The binder covered a largely helical surface near the C-terminus of an Imm30 family immunity protein from Acinetobacter calcoaceticus. Leucine, valine, methionine and proline side chains formed a nonpolar strip there, bordered by polar and charged groups. The binder was a 67-residue miniprotein that laid two helices against this strip. All structures and outcomes described here were computed, and none was measured in an experiment.

Target sequence: MQAIDTALAEFMAFNDPSVIRPLIRLIEDSAQYDEAIFSIIHSIESFDDDVYISEALKELPYLVHKSPKWADILFMRILNSDSARECMIEKLYLASSEIKSAVLWAVTKINERSPKFLEKTLSIMVVAKRCL

Starting binder sequence: MSPLEMFEEMFEILKEMYGMFGYSTAKDLKQALNNLLWLKRKFPEIKSEELDNFIAYIKRKIKEAEQ

The predicted pose of the binder on its target:
């Protein structure tokens, strides 16, 4: 806990968006303390949504394979933020097939578990399916 | 994407999910109904007899599931 908090403070000191992808790479489903992972998530969420979502989408294919539990949690947090969700939809129009497929996977897992999220996921599904 | 294209794609997704997941409990059917009603509210300018008929069908299935 203390070591990860110290590393986060050092990474975040310059508000440099290049830290977002390395920080996401520290997320592990095997982590002993959820609070450490939430500290990472809160740190990357502190960036402007435009840059946060751009970098998070680039890492999403890796994260869904490596740590699907936390990928699901991070994705739900994006869905629950109107600003982040709309930003993601905008970026998906031009995203690679790999990113679109990862988004569809994440959305499908959420919808299987909680169909109540369909109001937030339907536009995402439409956009991610186009030109896939 | 035009509003009509978006509506049509969303409605296809909702129909596909209903067919795939076999919503049979009253709780699940009520959630499907809520999603269809949301779709109708989201596109108030689009009139769809098919959507209205599907909403009516789901309402009947809810009554049957509650018996």
């Amino acid at each position: 806990m203390q070591a990860i908090d110290t590393a986060l403070a050092e990474f975040m000191a310059f508000n440099d968006p290049s830290v977002i992808r390395p920080l996401i790479r520290l997320i592990e489903d095997s982590a002993q303390y959820d609070e450490a992972i939430f500290s990472i998530i809160h740190s990357i969420e502190s960036f402007d949504d435009d840059v946060y979502i751009s970098e998070a989408l680039k890492e999403l294919p890796y994260l869904v394979h490596k740590s699907p539990k936390w990928a699901d949690i991070l994705f739900m947090r994006i869905l629950n933020s109107d600003s982040a969700r709309e930003c993601m939809i905008e970026k998906l129009y031009l995203a690679s097939s790999e990113i679109k497929s990862a988004v569809l996977w994440a959305v499908t897992k959420i919808n299987e578990r909680s169909p109540k999220f369909l109001e937030k996921t339907l536009s995402i599904m439409v956009v991610a399916k186009r030109c896939l | 994407m035009s509003p009509l294209e978006m509506f049509e794609e969303m409605f296809e997704i909702l129909k596909e999910m209903y067919g795939m997941f076999g919503y049979s409990t009253a709780k699940d059917l009520k959630q499907a109904l809520n999603n269809l009603l949301w779709l109708k509210r989201k596109f108030p300018e689009i009139k769809s007899e098919e959507l209205d008929n599907f909403i009516a069908y789901i309402k009947r299935k809810i009554k049957e599931a509650e018996q």

In the starting model, the binder's Met1 and, on its first helix, Met6, Glu9, Met10, Ile13 and Leu14 covered the target from Leu122 to Arg130. Binder Glu16 paired with target Lys129, while Met17 and Phe21 reached the target's Asn111, Glu112 and Leu118. The second helix set Gln31, Asn35 and Trp38 against the target between Pro115 and Leu122. Throughout, residues numbered above 100 belong to the target and the others to the binder. Each mutant carried one mutation and was compared with the running best, initially the starting design.

The first mutant changed arginine 41 to phenylalanine, on the second helix, where the arginine only grazed the target's Glu119. The mutation was predicted to be damaging. No reliable pose emerged, so there were no new contacts to examine, but losing a positive charge near an acidic target residue may have contributed.

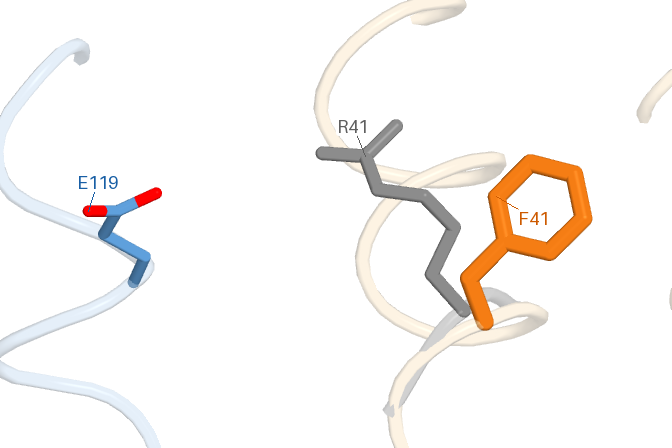
Arginine 41 to phenylalanine near target Glu119, with the old side chain in gray, the new one in orange and target residues in blue. Only one of the repeated predictions is pictured each time, with dashes for its possible hydrogen bonds; some don't hold up in repeat predictions, and the text doesn't count them.

Next came asparagine 35 to phenylalanine, at a second-helix position resting against Leu118. The calculation strongly disfavored this mutant, and it could not be placed on the target with confidence. An aromatic ring can suit a leucine neighbor, but this one was probably too large for the space between helix and target.

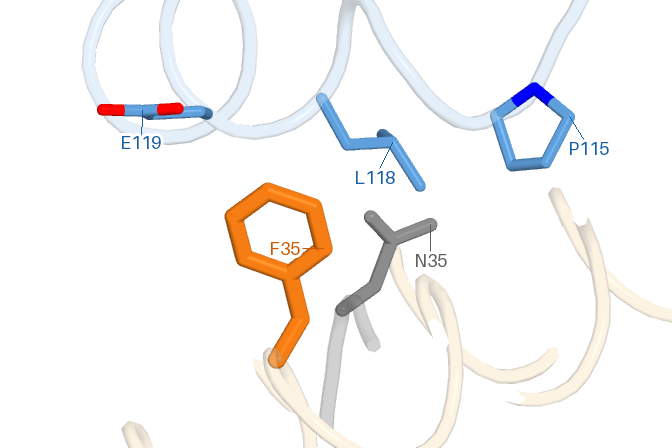
Asparagine 35 to phenylalanine, with target Pro115, Leu118 and Glu119.

One helical turn earlier, the mutation of alanine 32 to phenylalanine replaced a side chain with no consistent target contact. This mutant greatly outperformed the starting design in silico and became the running best. Phe32 lay against Pro115 and Leu118, apparently covering nonpolar surface that a methyl group could not reach. Its surroundings adjusted too: Phe21 gained contact with Thr108 and Asn111, Tyr23 formed a hydrogen bond to the backbone of Asn111, and Met17 lost touch with Asn111. The mutants that followed all carried Phe32.

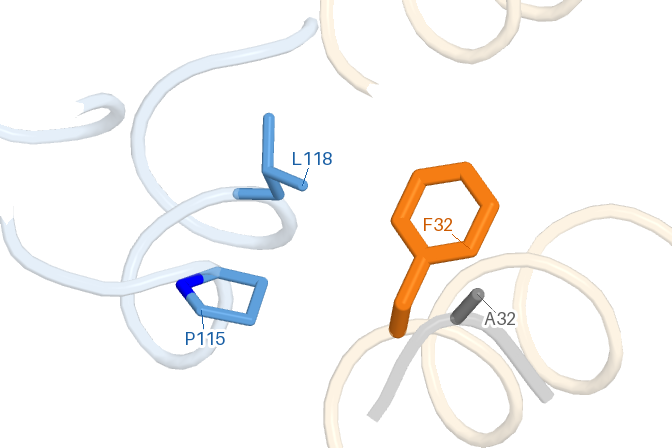
Alanine 32 to phenylalanine, with target Pro115 and Leu118.

On the first helix, glutamate 16 to tyrosine altered the residue that formed a salt bridge with Lys129. The result was far inferior by the score. Tyr16 found no lasting contact with the target, so a pairing of opposite charges seemed to have been given up for nothing.

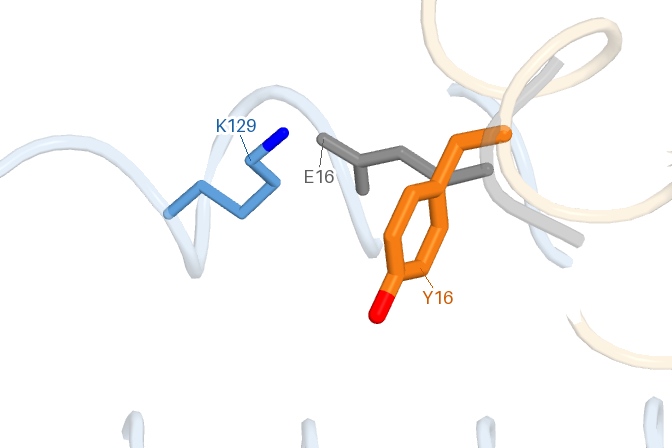
Glutamate 16 to tyrosine, with target Lys129.

The same partner of Lys129 was then changed from glutamate 16 to leucine. This mutant underperformed the running best in silico. Leu16 also failed to engage the target steadily, although Met17 regained contact with Asn111. With both an aromatic and an aliphatic replacement falling short, the negative charge was probably what this position contributed.

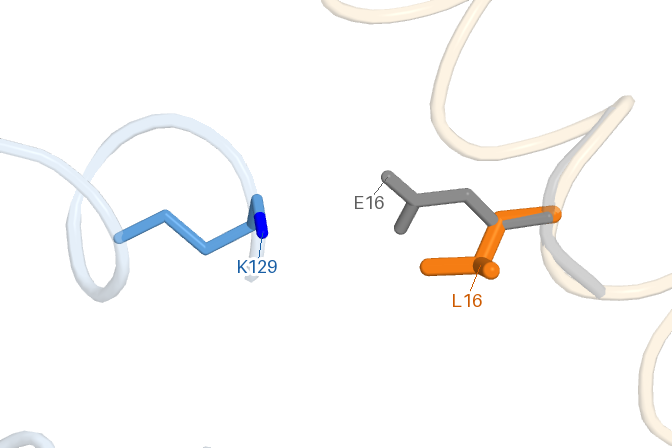
Glutamate 16 to leucine, with target Lys129.

Glutamate 9 to histidine changed a first-helix residue that leaned on Val126. The calculation disfavored it. His9 still touched Val126, so the contacts offered no clear explanation, though the loss of an acidic group near the target's basic C-terminal end may have mattered.

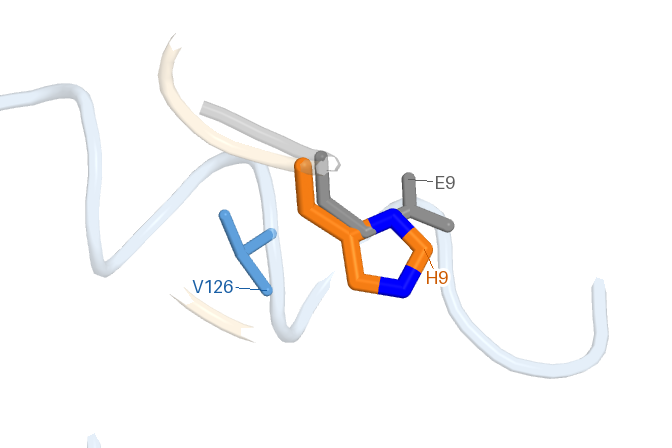
Glutamate 9 to histidine, with target Val126.

Lysine 42 to glutamate reversed a charge on the second helix, at a residue without a persistent target contact. The mutant was inferior by the score. Glu42 made no steady contact either, leaving the result unexplained by direct interactions. Longer-range electrostatics or an effect within the binder were possible causes.

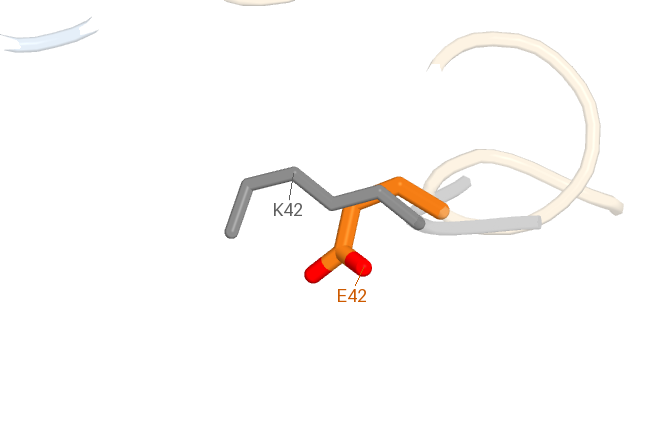
Lysine 42 to glutamate, with no target residue close enough to be drawn.

In the loop between the two helices, tyrosine 23 to isoleucine replaced a residue that touched Pro115 and hydrogen-bonded to the backbone of Asn111. This was predicted to be severely damaging, and the model gave no trustworthy pose. Isoleucine has neither a hydroxyl group to bond with the backbone nor a flat ring to set against proline, and either loss could have been responsible.

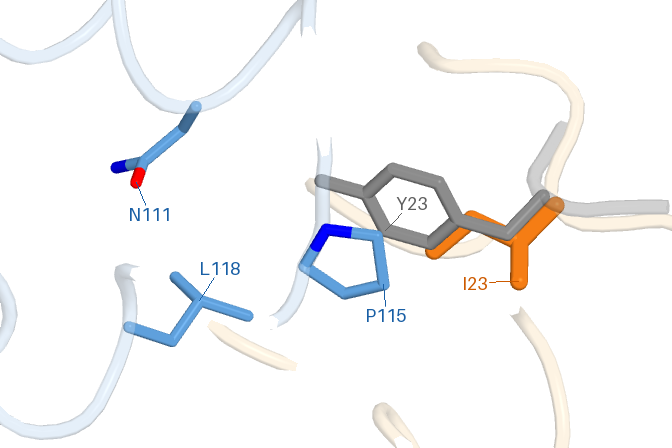
Tyrosine 23 to isoleucine, with target Asn111, Pro115 and Leu118.

Phenylalanine 21 to tyrosine added a hydroxyl group to a first-helix ring that contacted Thr108, Asn111 and Glu112. In silico, the mutant underperformed the running best. Tyr21 kept Asn111 and Glu112 but lost Thr108. Met17 returned to Asn111, and the hydrogen bond from Tyr23 disappeared. The ring's fit appeared precise enough that even a small addition disturbed a neighbor.

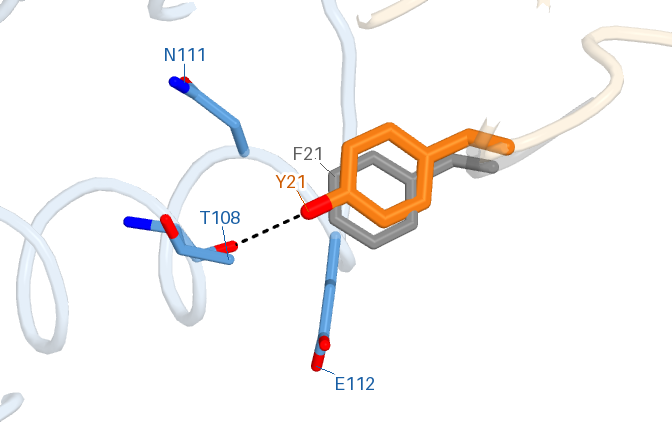
Phenylalanine 21 to tyrosine, with target Thr108, Asn111 and Glu112.

Another mutant changed asparagine 35 to leucine. In the running best, this asparagine touched Leu118 and made hydrogen bonds to the target backbone at Pro115 and Glu119. The mutation was heavily disfavored by the calculation. Leu35 contacted Leu118 and Glu119 but could not form those bonds. Trp38 lost both its hydrogen bond and its packing with Glu119, while Met17 picked up Asn111. As with phenylalanine here, a bulky nonpolar group seemed to crowd a close approach to the target.

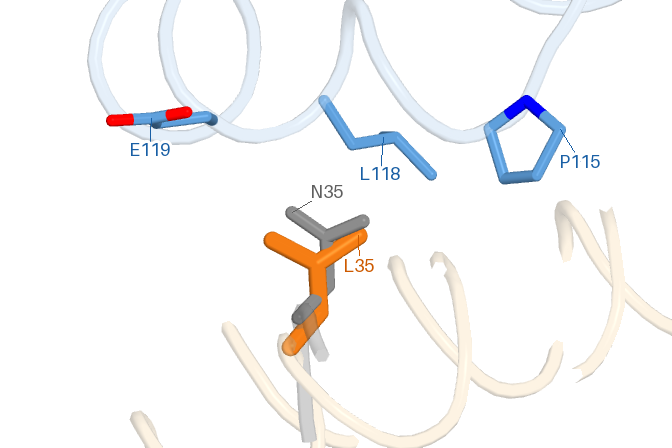
Asparagine 35 to leucine, with target Pro115, Leu118 and Glu119.

Tryptophan 38 to tyrosine reduced a second-helix aromatic residue that lay against Glu119 and Leu122 and donated a hydrogen bond to Glu119. The mutation was predicted to be tolerated, scoring about level with the running best, and was not carried forward. Tyr38 held no steady target contact, which suggested that the tryptophan's interactions contributed less than their appearance implied.

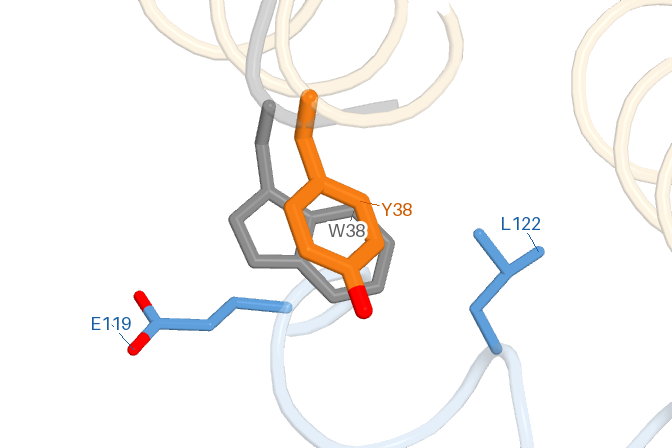
Tryptophan 38 to tyrosine, with target Glu119 and Leu122.

Phenylalanine 21 to asparagine exchanged the ring beside Thr108, Asn111 and Glu112 for a short amide. By the score, this mutant was greatly inferior. Asn21 only brushed Glu112, and Tyr23 again lost its bond to Asn111. Although these target residues were polar, they apparently suited a broad ring covering them better than a small polar partner.

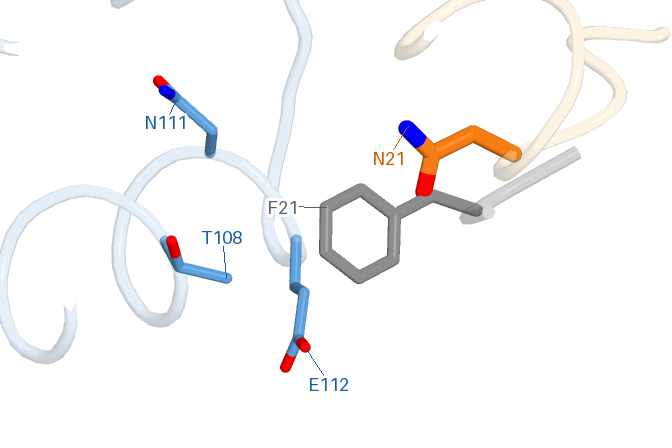
Phenylalanine 21 to asparagine, with target Thr108, Asn111 and Glu112.

Near the start of the second helix, aspartate 28 to valine changed a residue in contact with Pro115. The mutant underperformed badly in silico. The binder adopted a different pose, in which Val28 had no consistent target contact. Aspartate often stabilizes the beginning of a helix, whereas beta-branched valine is a poor helix former, so local structure may have been involved. The altered pose made a specific cause hard to assign.

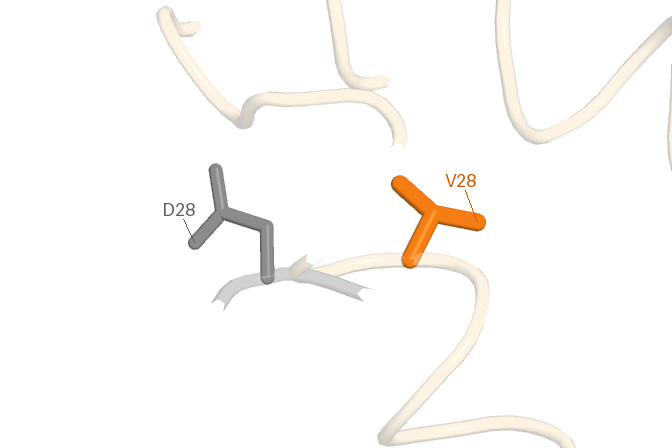
Aspartate 28 to valine, with the old binder laid onto the new pose and no target residue close enough to be drawn.

Tryptophan 38 to phenylalanine revisited the side chain that touched Leu122 and both packed against and hydrogen-bonded to Glu119. The calculation neither favored nor disfavored it, and the running best kept its tryptophan. Phe38 retained only the packing with Glu119, while Met17 shifted from Leu118 to Asn111. Together with the tyrosine result, this implied that the indole and its hydrogen bond were dispensable.

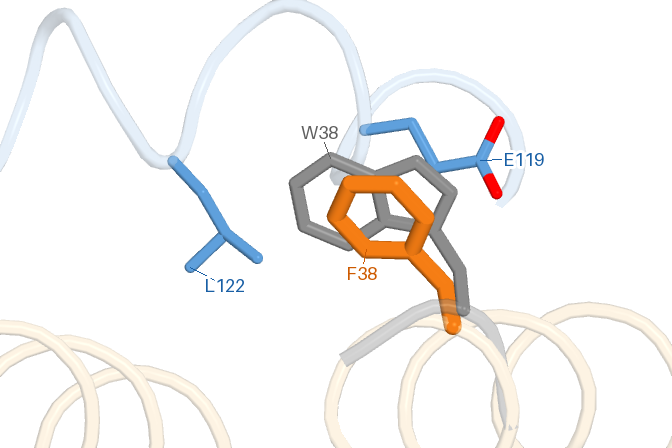
Tryptophan 38 to phenylalanine, with target Glu119 and Leu122.

Phenylalanine 21 to arginine put a long, positively charged side chain where the ring had met Thr108, Asn111 and Glu112. It was predicted to be highly damaging. Arg21 touched Glu112 and hydrogen-bonded to the backbone of Asn111 and Glu112, but formed no salt bridge. Tyr23 lost its bond to Asn111, and Ile13 lost contact with Lys129. New hydrogen bonds evidently did not make up for the ring. All three replacements of Phe21 had cost Tyr23 its bond, suggesting that the two aromatic residues worked together.

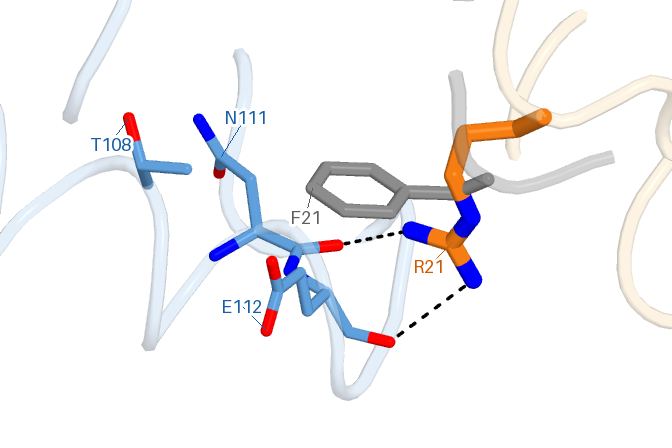
Phenylalanine 21 to arginine, with target Thr108, Asn111 and Glu112.

Glutamate 9 to valine made the residue resting on Val126 nonpolar. The calculation disfavored this mutant by a wide margin. Val9 kept that contact, while Met10 moved from Ser123 to Val126 and Met17 gained Asn111. These small shifts did not obviously explain the drop. Like histidine, valine removed the negative charge, and its low helix propensity may have added to the cost.

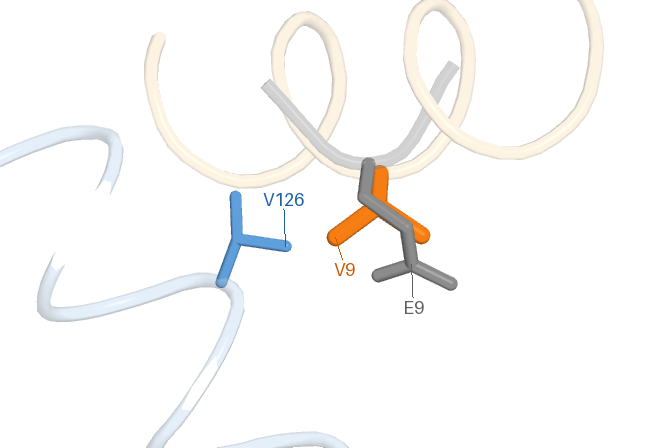
Glutamate 9 to valine, with target Val126.

Isoleucine 13 to phenylalanine enlarged a first-helix residue nestled among Leu122, Met125, Val126 and Lys129. The mutant fell far short of the running best in silico. Phe13 kept Leu122 and Met125 and reached Val107 and Leu118, but left Val126 and Lys129. The ring seemed to point elsewhere, abandoning a site that the compact isoleucine had filled well.

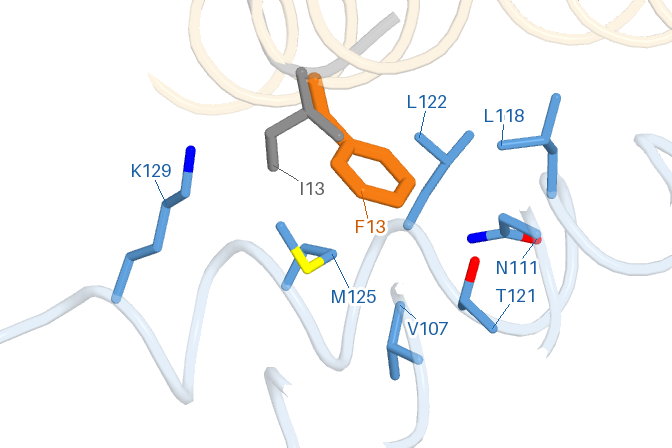
Isoleucine 13 to phenylalanine, with target Val107, Asn111, Leu118, Thr121, Leu122, Met125 and Lys129.

Asparagine 35 to alanine trimmed the side chain that touched Leu118 and bonded to the backbone at Pro115 and Glu119. This mutant was superior by the score and became the running best. Ala35 gave up the hydrogen bonds but stayed against Leu118. A small, helix-favoring residue probably let the second helix sit comfortably on the target without burying a polar amide. In hindsight, bulk was a likelier problem for leucine and phenylalanine here than the loss of hydrogen bonds.

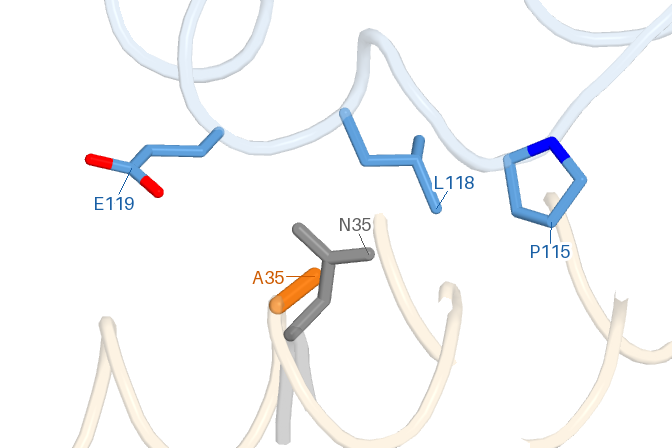
Asparagine 35 to alanine, with target Pro115, Leu118 and Glu119.

The best design overall combined alanine 32 to phenylalanine with asparagine 35 to alanine. It was far superior to the start by the score, and its interface was predicted with confidence. Its model also showed a salt bridge between Glu9 and Arg130 and a hydrogen bond between Gln31 and Ser114.

Final binder sequence: MSPLEMFEEMFEILKEMYGMFGYSTAKDLKQFLNALLWLKRKFPEIKSEELDNFIAYIKRKIKEAEQ

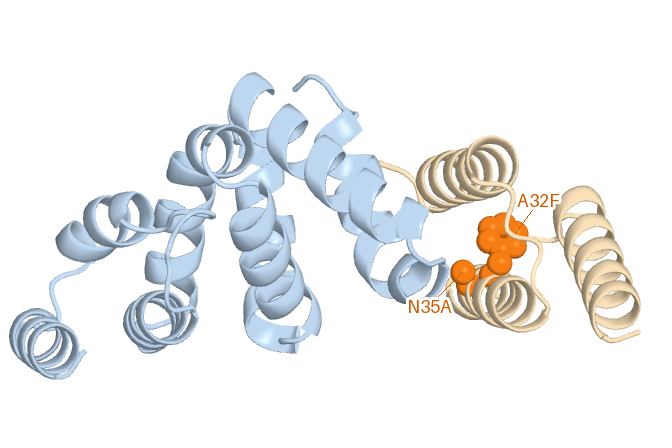
The final complex, with the target in pale blue, the binder in pale orange and the side chains that differ from the start as orange spheres.

Against this target, the predictions favored a closely fitted nonpolar center. Around the target's Pro115 and Leu118, that meant a phenylalanine at binder position 32 and a small alanine one turn later at position 35. Among Leu122, Met125 and Val126, it meant isoleucine at position 13. At one end of the interface, the calculations preferred Phe21 over Thr108, Asn111 and Glu112, with Tyr23 bonded to the Asn111 backbone and Asp28 beside Pro115. At the other, they preferred glutamates at positions 9 and 16, facing Arg130 and Lys129. Position 38 accepted each aromatic residue tried. The predictions argued against bulk at position 35, a ring at position 13, polar replacements for Phe21, uncharged replacements for the two glutamates, and exchanging Arg41 for phenylalanine or Lys42 for glutamate. Added nonpolar bulk was favored only where it appeared to have both room and uncovered target surface to meet.